Mutating a nanobody against a Eubacteriales RNA-binding protein

A phenylalanine sits on a short helix near the C-terminal end of the target, an RNA-binding protein from Eubacteriales. The site considered here extends from that helix and the chain's last leucine across several neighbouring strands and loops. The binder is a 126-residue nanobody (VHH), numbered sequentially along its chain and not by an antibody scheme. All structures and binding outcomes below come from prediction, and none is measured.

Target sequence: MKHEFYLKTDFIKLGQLLKAAGITDSGALAKEWIRQGSVTVGGQEETRPGRKIYPGDIIFVDGQEMEEIYVFKGTETEVFSEL

Starting nanobody: QVQLVESGGGLVQAGDSLRLSCAASGRTDYTYKMAWFRQAPGKEREFVAAINLISGSIYYADSVRGRFTISKDNAKNTVNLRMNSLKSEDTAIYYCAAKALEPTPDTGRGVPTLYWGQGTQVTVSS

Modelled complex:
Amino acid sequence: MKHEFYLKTDFIKLGQLLKAAGITDSGALAKEWIRQGSVTVGGQEETRPGRKIYPGDIIFVDGQEMEEIYVFKGTETEVFSEL
Amino acid sequence: QVQLVESGGGLVQAGDSLRLSCAASGRTDYTYKMAWFRQAPGKEREFVAAINLISGSIYYADSVRGRFTISKDNAKNTVNLRMNSLKSEDTAIYYCAAKALEPTPDTGRGVPTLYWGQGTQVTVSS
Repeated sequence: MKHEFYLKTDFIKLGQLLKAAGITDSGALAKEWIRQGSVTVGGQEETRPGRKIYPGDIIFVDGQEMEEIYVFKGTETEVFSEL
Repeated sequence: QVQLVESGGGLVQAGDSLRLSCAASGRTDYTYKMAWFRQAPGKEREFVAAINLISGSIYYADSVRGRFTISKDNAKNTVNLRMNSLKSEDTAIYYCAAKALEPTPDTGRGVPTLYWGQGTQVTVSS
């Protein structure tokens, strides 16, 4: 399942992203998935919940189901109007 | 990486309807937005309609709102534009556009990349 995440700041930490994007409600579970190697950032396994995630990053999570997060800068309206 | 082919243009009379299609091919997995633009003779290319391929959110230019409908056919990897109540002012070349987050080979970070089709002519006579 694909998700959009819109950053208004420069970055978000990976563990925070998984909660904020609705992948899980549990920060502890988010950290566990990351630490056990169930998450990739830009095609590379990432085990640090504190990994900074920037606009353009693409995250895969092999949690309960396979999930993808597409990270953009700004709001949906701003991203769409730049076409 | 992404190829876009428009079809469905033609010559119609004012008040008629027409359906345009845009077929996307190649590496479409990272495509997140598709849109229609148009360019009338002597004018700049202008926005018509867009669809967010992830959320399904839809946007229209004011000049076409209520007359045009953008939709996606997931089974055929196409985006359609149904144009009702056509006016002579709608005469233009209609272009399909797509944006993708293209992963770079070194970091895998997606770079917003814009693709255009070659366009299809719509001519509305009075």

At the outset, the binder's CDR1 lies along the target's strands, CDR2 meets Glu76 and Phe80 on the target helix, and CDR3 reaches both the region around target Gly56 and the terminal Leu83. Each step makes a mutation in the template, meaning the best design so far, and compares the variant with it.

Step 1. The mutation p.Leu114Phe alters a CDR3 leucine that rests against target Leu83. Set against the template, the variant is predicted to be a much weaker binder. It has no dependable modelled pose, so the phenylalanine's contacts are unknown. A rigid ring may be too bulky for the space that leucine occupies, and the template keeps Leu114.

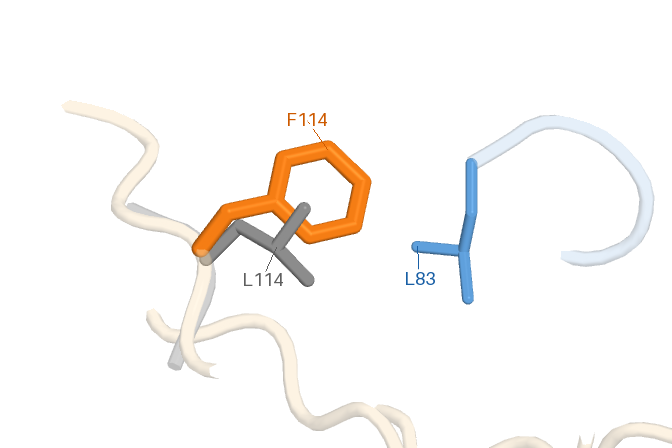
Close-up of p.Leu114Phe beside target Leu83, with the old side chain in gray, the new one in orange and the target's residues in blue. Here and below, any dashes link polar atoms that lie close in one sampled model; a bond that most other predictions lack is treated as absent in the text.

Step 2. In p.Gly110Leu, the residue replaced is a CDR3 glycine whose backbone forms a hydrogen bond with the backbone of target Gly56. For this binder, the mutation is predicted to hinder binding severely. No reliable complex emerges. Glycine permits close approach and unusual backbone angles, and leucine plausibly interferes with one or both, so Gly110 stays.

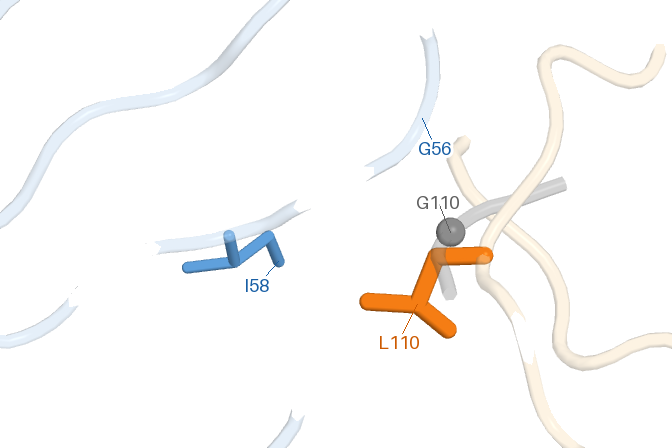
The site of p.Gly110Leu, shown with target Gly56 and Ile58.

Step 3. The mutation p.Tyr32Leu replaces a CDR1 tyrosine that lies against Phe72 on a target strand. In the prediction, the binder bearing it underperforms the template by a wide margin. Its position on the target is uncertain. Leucine remains hydrophobic but lacks the reach and flat face that probably suit an aromatic partner, and Tyr32 is retained.

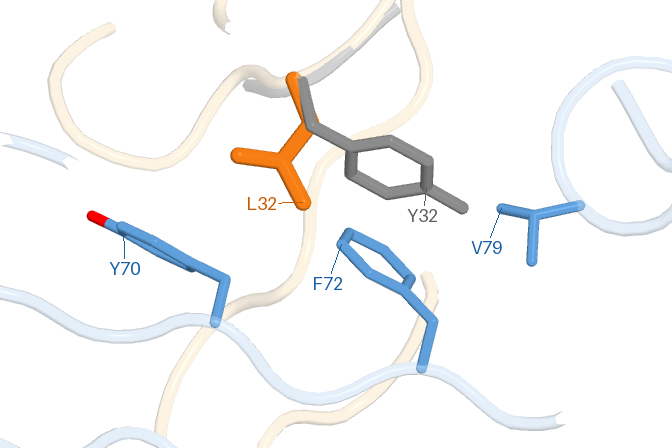
Position 32 in p.Tyr32Leu, with target Tyr70, Phe72 and Val79.

Step 4. Also in CDR1, p.Tyr30Ile changes a tyrosine that touches target Ile58. The prediction flags a possible loss of affinity. The variant cannot be placed with confidence, which leaves the cause open, although a short, branched side chain may cover the strand surface less well than a ring. The template is unchanged.

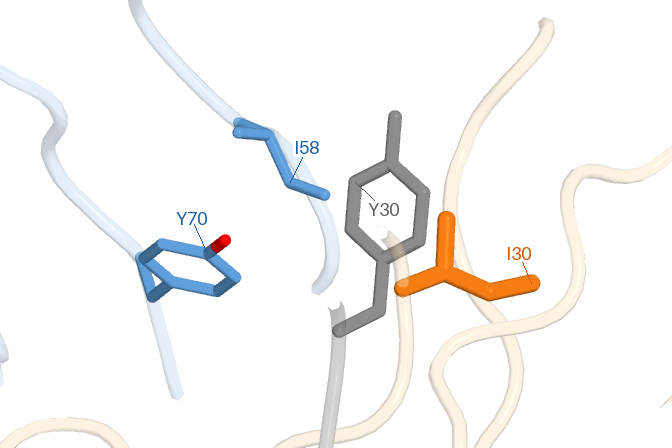
Close-up of p.Tyr30Ile near target Ile58 and Tyr70.

Step 5. The mutation p.Asn52Phe acts on a CDR2 asparagine that hydrogen-bonds to target Glu4 and Glu76 and touches Phe80. It is expected to strengthen the complex with the target. The new ring gives up those hydrogen bonds and lies against Glu76, Val79 and Phe80 of the helix. Elsewhere, binder Leu101 gains contact with target Gly56 and binder Pro103 with target Ile58, while binder Lys33 and Ile54 stop resting on target Phe80 and Tyr70, respectively. Covering the largely nonpolar helix face is apparently worth more than the polar bonds lost. This variant becomes the template.

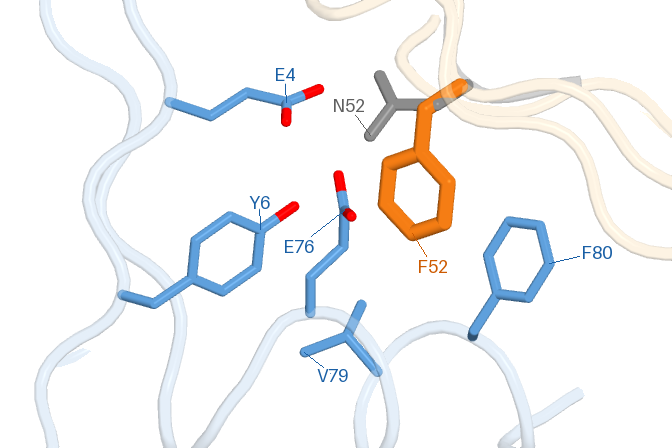
The mutation p.Asn52Phe among target Glu4, Tyr6, Glu76, Val79 and Phe80.

Step 6. With p.Tyr59Trp, the change falls on a CDR2 tyrosine that leans on target Phe80. Relative to the template, modelled binding moves downward. Tryptophan still meets Phe80, and binder Ile54 regains its contact with target Tyr70, so the contacts do not account for the decline. The larger ring system may simply fit less comfortably, and Tyr59 stays.

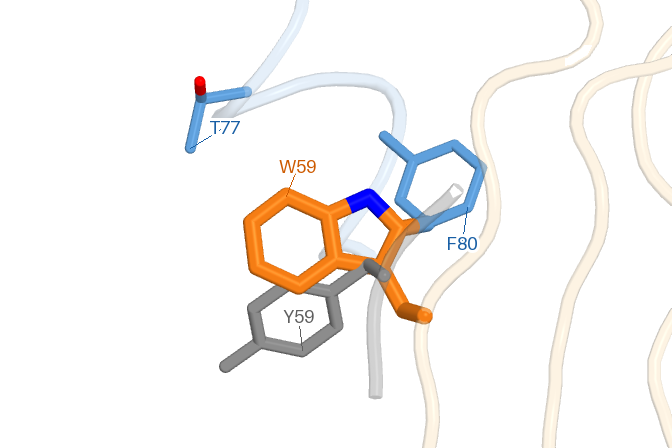
Close-up of p.Tyr59Trp with target Thr77 and Phe80.

Step 7. The mutation p.Arg109Tyr replaces a CDR3 arginine that lies along target Tyr54, Gly56 and Asp57 and forms a salt bridge with Asp57. Compared with the template, this variant is predicted to bind far more weakly. The model finds no convincing arrangement for the pair. Tyrosine offers a broad surface but no positive charge, so loss of the salt bridge is a likely cause. Arg109 is kept.

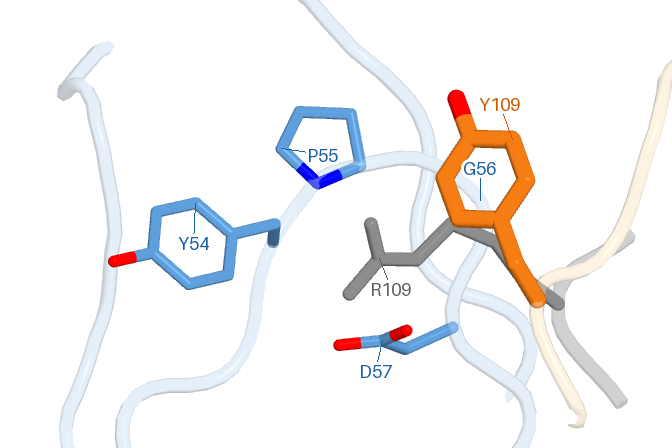
The site of p.Arg109Tyr, with target Tyr54, Pro55, Gly56 and Asp57.

Step 8. In p.Leu101Pro, the original CDR3 leucine nestles against target Gly56, Tyr70 and Phe72. The mutation is computed to hinder binding greatly. No trustworthy pose results. Proline has less nonpolar reach than leucine and also constrains the backbone, and either effect could unsettle this part of the loop. The template keeps its leucine.

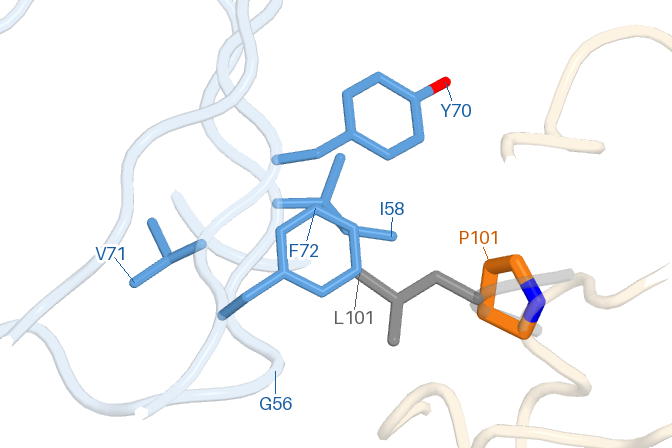
The p.Leu101Pro variant laid onto the template's pose, with target Gly56, Ile58, Tyr70, Val71 and Phe72.

Step 9. The mutation p.Leu101Gln alters the same leucine, again starting from its contacts with target Gly56, Tyr70 and Phe72. The binder bearing it is predicted to underperform the template. Glutamine hydrogen-bonds to the backbone of target Val71 and still touches Phe72, but no longer rests on Gly56 or Tyr70. Binder Phe47 gains contact with target Ser81, and binder Ser55 forms a backbone hydrogen bond with target Glu4. Meanwhile binder Tyr30 leaves target Tyr70, and binder Lys33 and Ala50 lose their hold on target Phe80. Taken with the proline result, this suggests that nonpolar coverage matters here and that a hydrogen bond does not replace it. Leu101 remains.

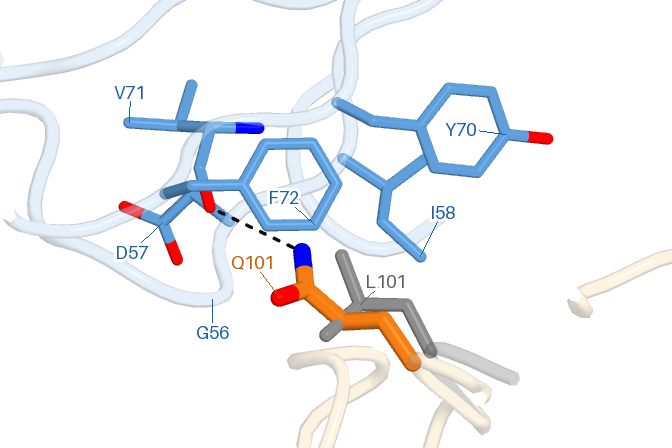
Close-up of p.Leu101Gln with target Gly56, Asp57, Ile58, Tyr70, Val71 and Phe72.

Step 10. The mutation p.Gly108Ser adds a small side chain to a CDR3 residue that only grazes target Gly42 and Ile58. The prediction flags a possible large loss of affinity. The variant has no well-defined placement, and such slight original contacts do not explain the result. Glycine may allow a loop shape that positions the neighbouring Arg109 and Gly110. The mutation is not carried forward.

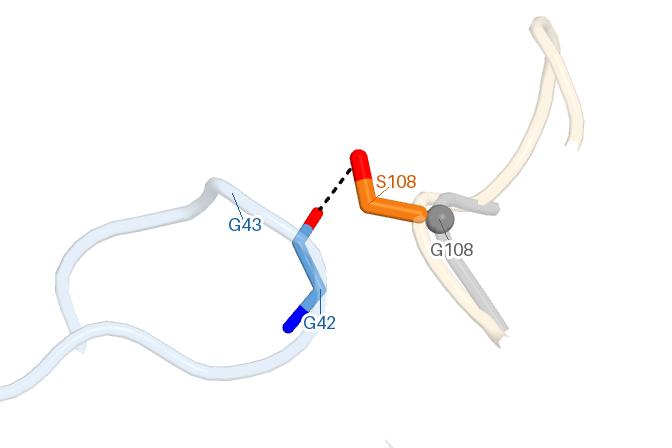
The site of p.Gly108Ser beside target Gly42 and Gly43.

Step 11. In CDR2, p.Ser55Asp replaces a serine that hydrogen-bonds to target Glu76. It is expected to weaken the complex substantially. The modelled pose is unreliable, but the chemistry suggests a reason. Aspartate normally cannot donate a hydrogen bond as the serine hydroxyl does, and it brings negative charge toward target Glu76 and the nearby Glu4. Ser55 is retained.

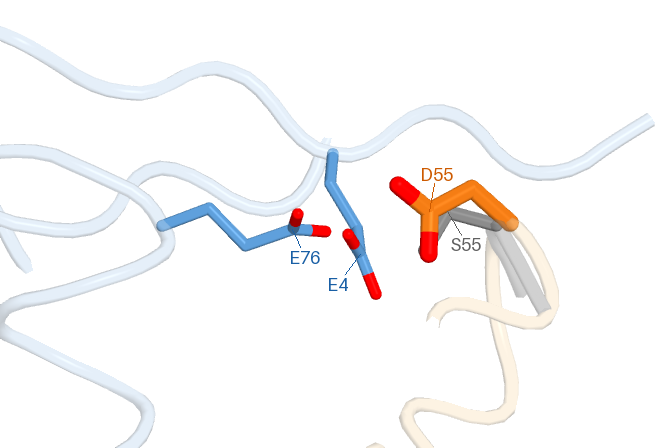
The p.Ser55Asp variant laid onto the template's pose, with target Glu4 and Glu76.

Step 12. The mutation p.Phe52Ile returns to the CDR2 position whose ring now covers target Glu76, Val79 and Phe80. According to the model, binding moves sharply downward from that of the template. Isoleucine yields no credible pose, whereas even the original asparagine supported one. Hydrophobicity alone therefore seems insufficient. Phenylalanine and asparagine both end in a planar group, while isoleucine branches close to the backbone and may fit the space poorly. Phe52 stays.

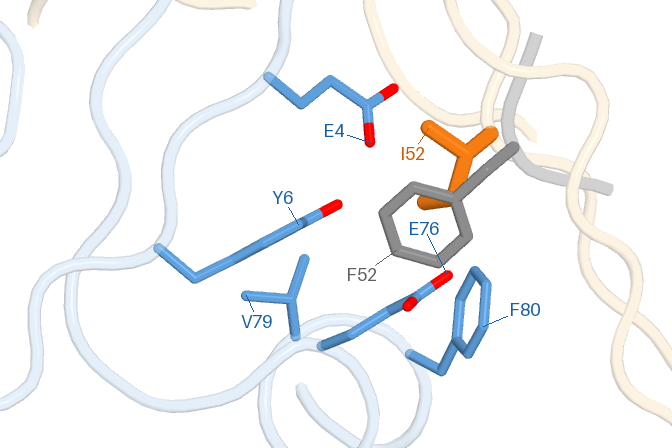
Close-up of p.Phe52Ile with target Glu4, Tyr6, Glu76, Val79 and Phe80.

Step 13. The mutation p.Ile58Thr concerns the binder's own Ile58, a CDR2 residue with no persistent target contact. Set against the template, the variant is predicted to be an equivalent binder. Threonine makes no lasting contact either. Binder Phe47 picks up target Ser81 and binder Tyr59 settles against target Glu76 and Thr77, while binder Tyr30, Ala50 and Phe52 lose contact with target Ile58, Phe80 and Val79, respectively. These shifts appear to balance, and the template is left as it is.

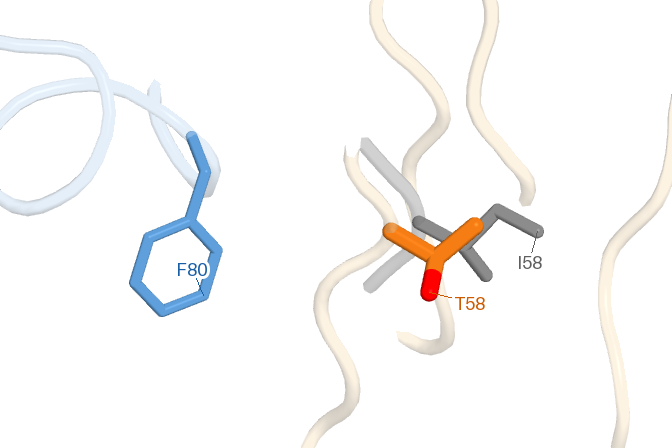
The site of p.Ile58Thr in the binder, shown with target Phe80.

Step 14. With p.Lys99Ser, the residue changed is a CDR3 lysine that lies against target Leu83 and hydrogen-bonds to its backbone. For this binder, the mutation is predicted to help binding. Serine scarcely reaches Leu83, but binder Tyr32 gains contact with target Val79. The lost contacts offer no explanation for the improvement. Possibly, removing a long, charged side chain lowers the cost of shedding water or lets the helix sit closer. The variant, carrying Phe52 and Ser99, becomes the template.

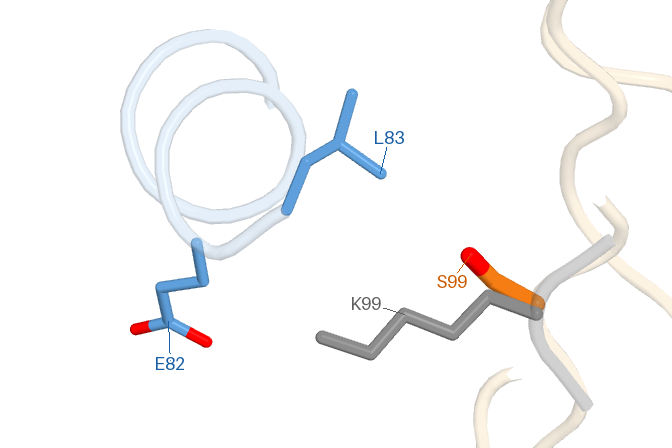
Close-up of p.Lys99Ser with target Glu82 and Leu83.

Step 15. The mutation p.Ser57His replaces another CDR2 serine that hydrogen-bonds to target Glu76. The binder bearing it is predicted to perform like the template. Histidine preserves the hydrogen bond and also lays its ring against Glu76. The position seems to accept donors of different sizes without rewarding the extra surface, and the template keeps Ser57.

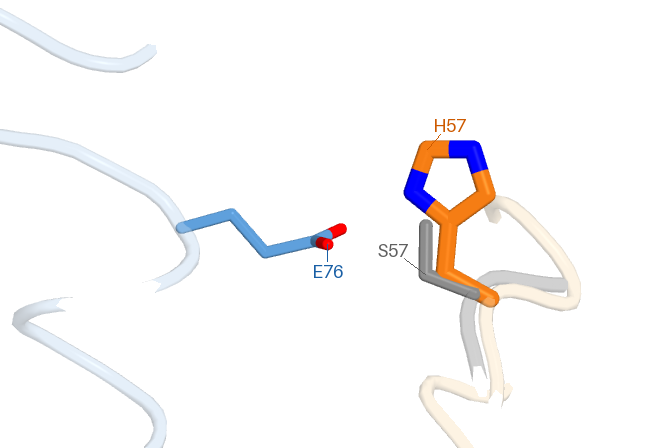
The site of p.Ser57His next to target Glu76.

Step 16. In CDR1, p.Lys33Leu changes a lysine that hydrogen-bonds to the backbone of target Val79 and Phe80. The prediction flags a possible large gain in affinity. Leucine forgoes those bonds and rests against target Leu83. A likely explanation is that a nonpolar side chain suits the hydrophobic end of the target better than a charge, which is costly to bury even when it finds backbone partners. This variant becomes the template.

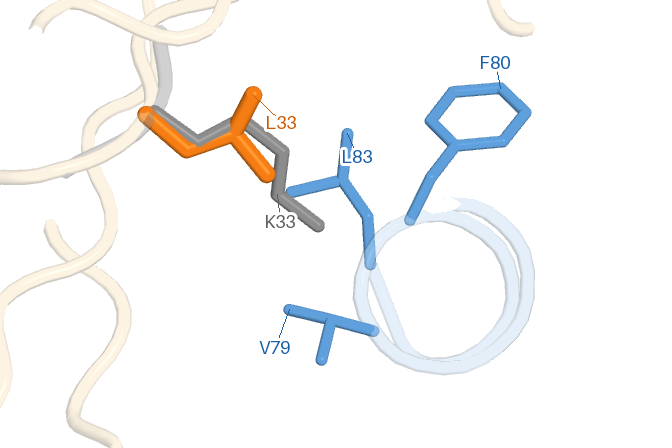
Close-up of p.Lys33Leu with target Val79, Phe80 and Leu83.

The best design overall is p.Lys33Leu + p.Asn52Phe + p.Lys99Ser. It is predicted to bind far better than the starting nanobody, and its interface is modelled with confidence.

Final nanobody: QVQLVESGGGLVQAGDSLRLSCAASGRTDYTYLMAWFRQAPGKEREFVAAIFLISGSIYYADSVRGRFTISKDNAKNTVNLRMNSLKSEDTAIYYCAASALEPTPDTGRGVPTLYWGQGTQVTVSS

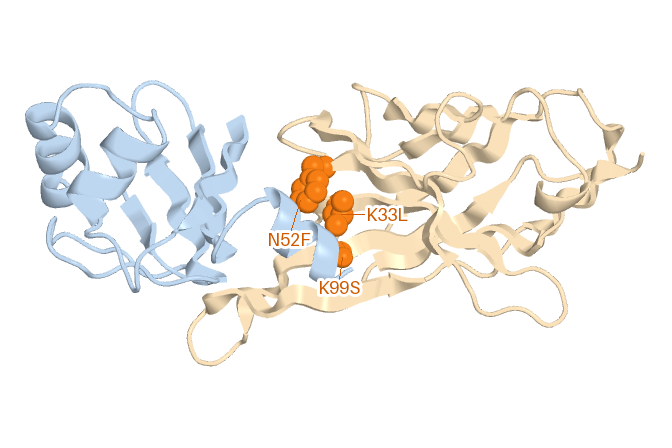
The whole final complex, with the target in pale blue, the binder in pale orange and the side chains that differ from the start as orange spheres.

For this target, the predictions favor a nonpolar, well-fitted surface around the helix and the terminal leucine. Binder Phe52 covers target Val79 and Phe80, joined at Phe80 by binder Phe47, Ala50 and Tyr59, while binder Leu33 and Phe37 meet target Leu83. In this region, leucine at binder position 33 and serine at 99 are preferred to lysines, despite the hydrogen bonds those lysines make. Across the target's strands, the predictions favor aromatic rings at binder positions 30 and 32, facing target Ile58 and Phe72, and leucine at 101, also facing Phe72.

The favored polar contacts are specific. Target Glu76 takes hydrogen-bond donors at binder positions 55, 57 and 59, with either serine or histidine serving at 57. Target Asp57 pairs with binder Arg109, whose flanking glycines at 108 and 110 are best preserved, the latter bonding to the backbone of target Gly56. The changes to avoid, on these predictions, are a negative charge at binder position 55, loss of the positive charge at 109, proline or glutamine at 101, aliphatic replacements for the rings at 30, 32 and 52, and bulkier aromatic side chains at 59 and 114.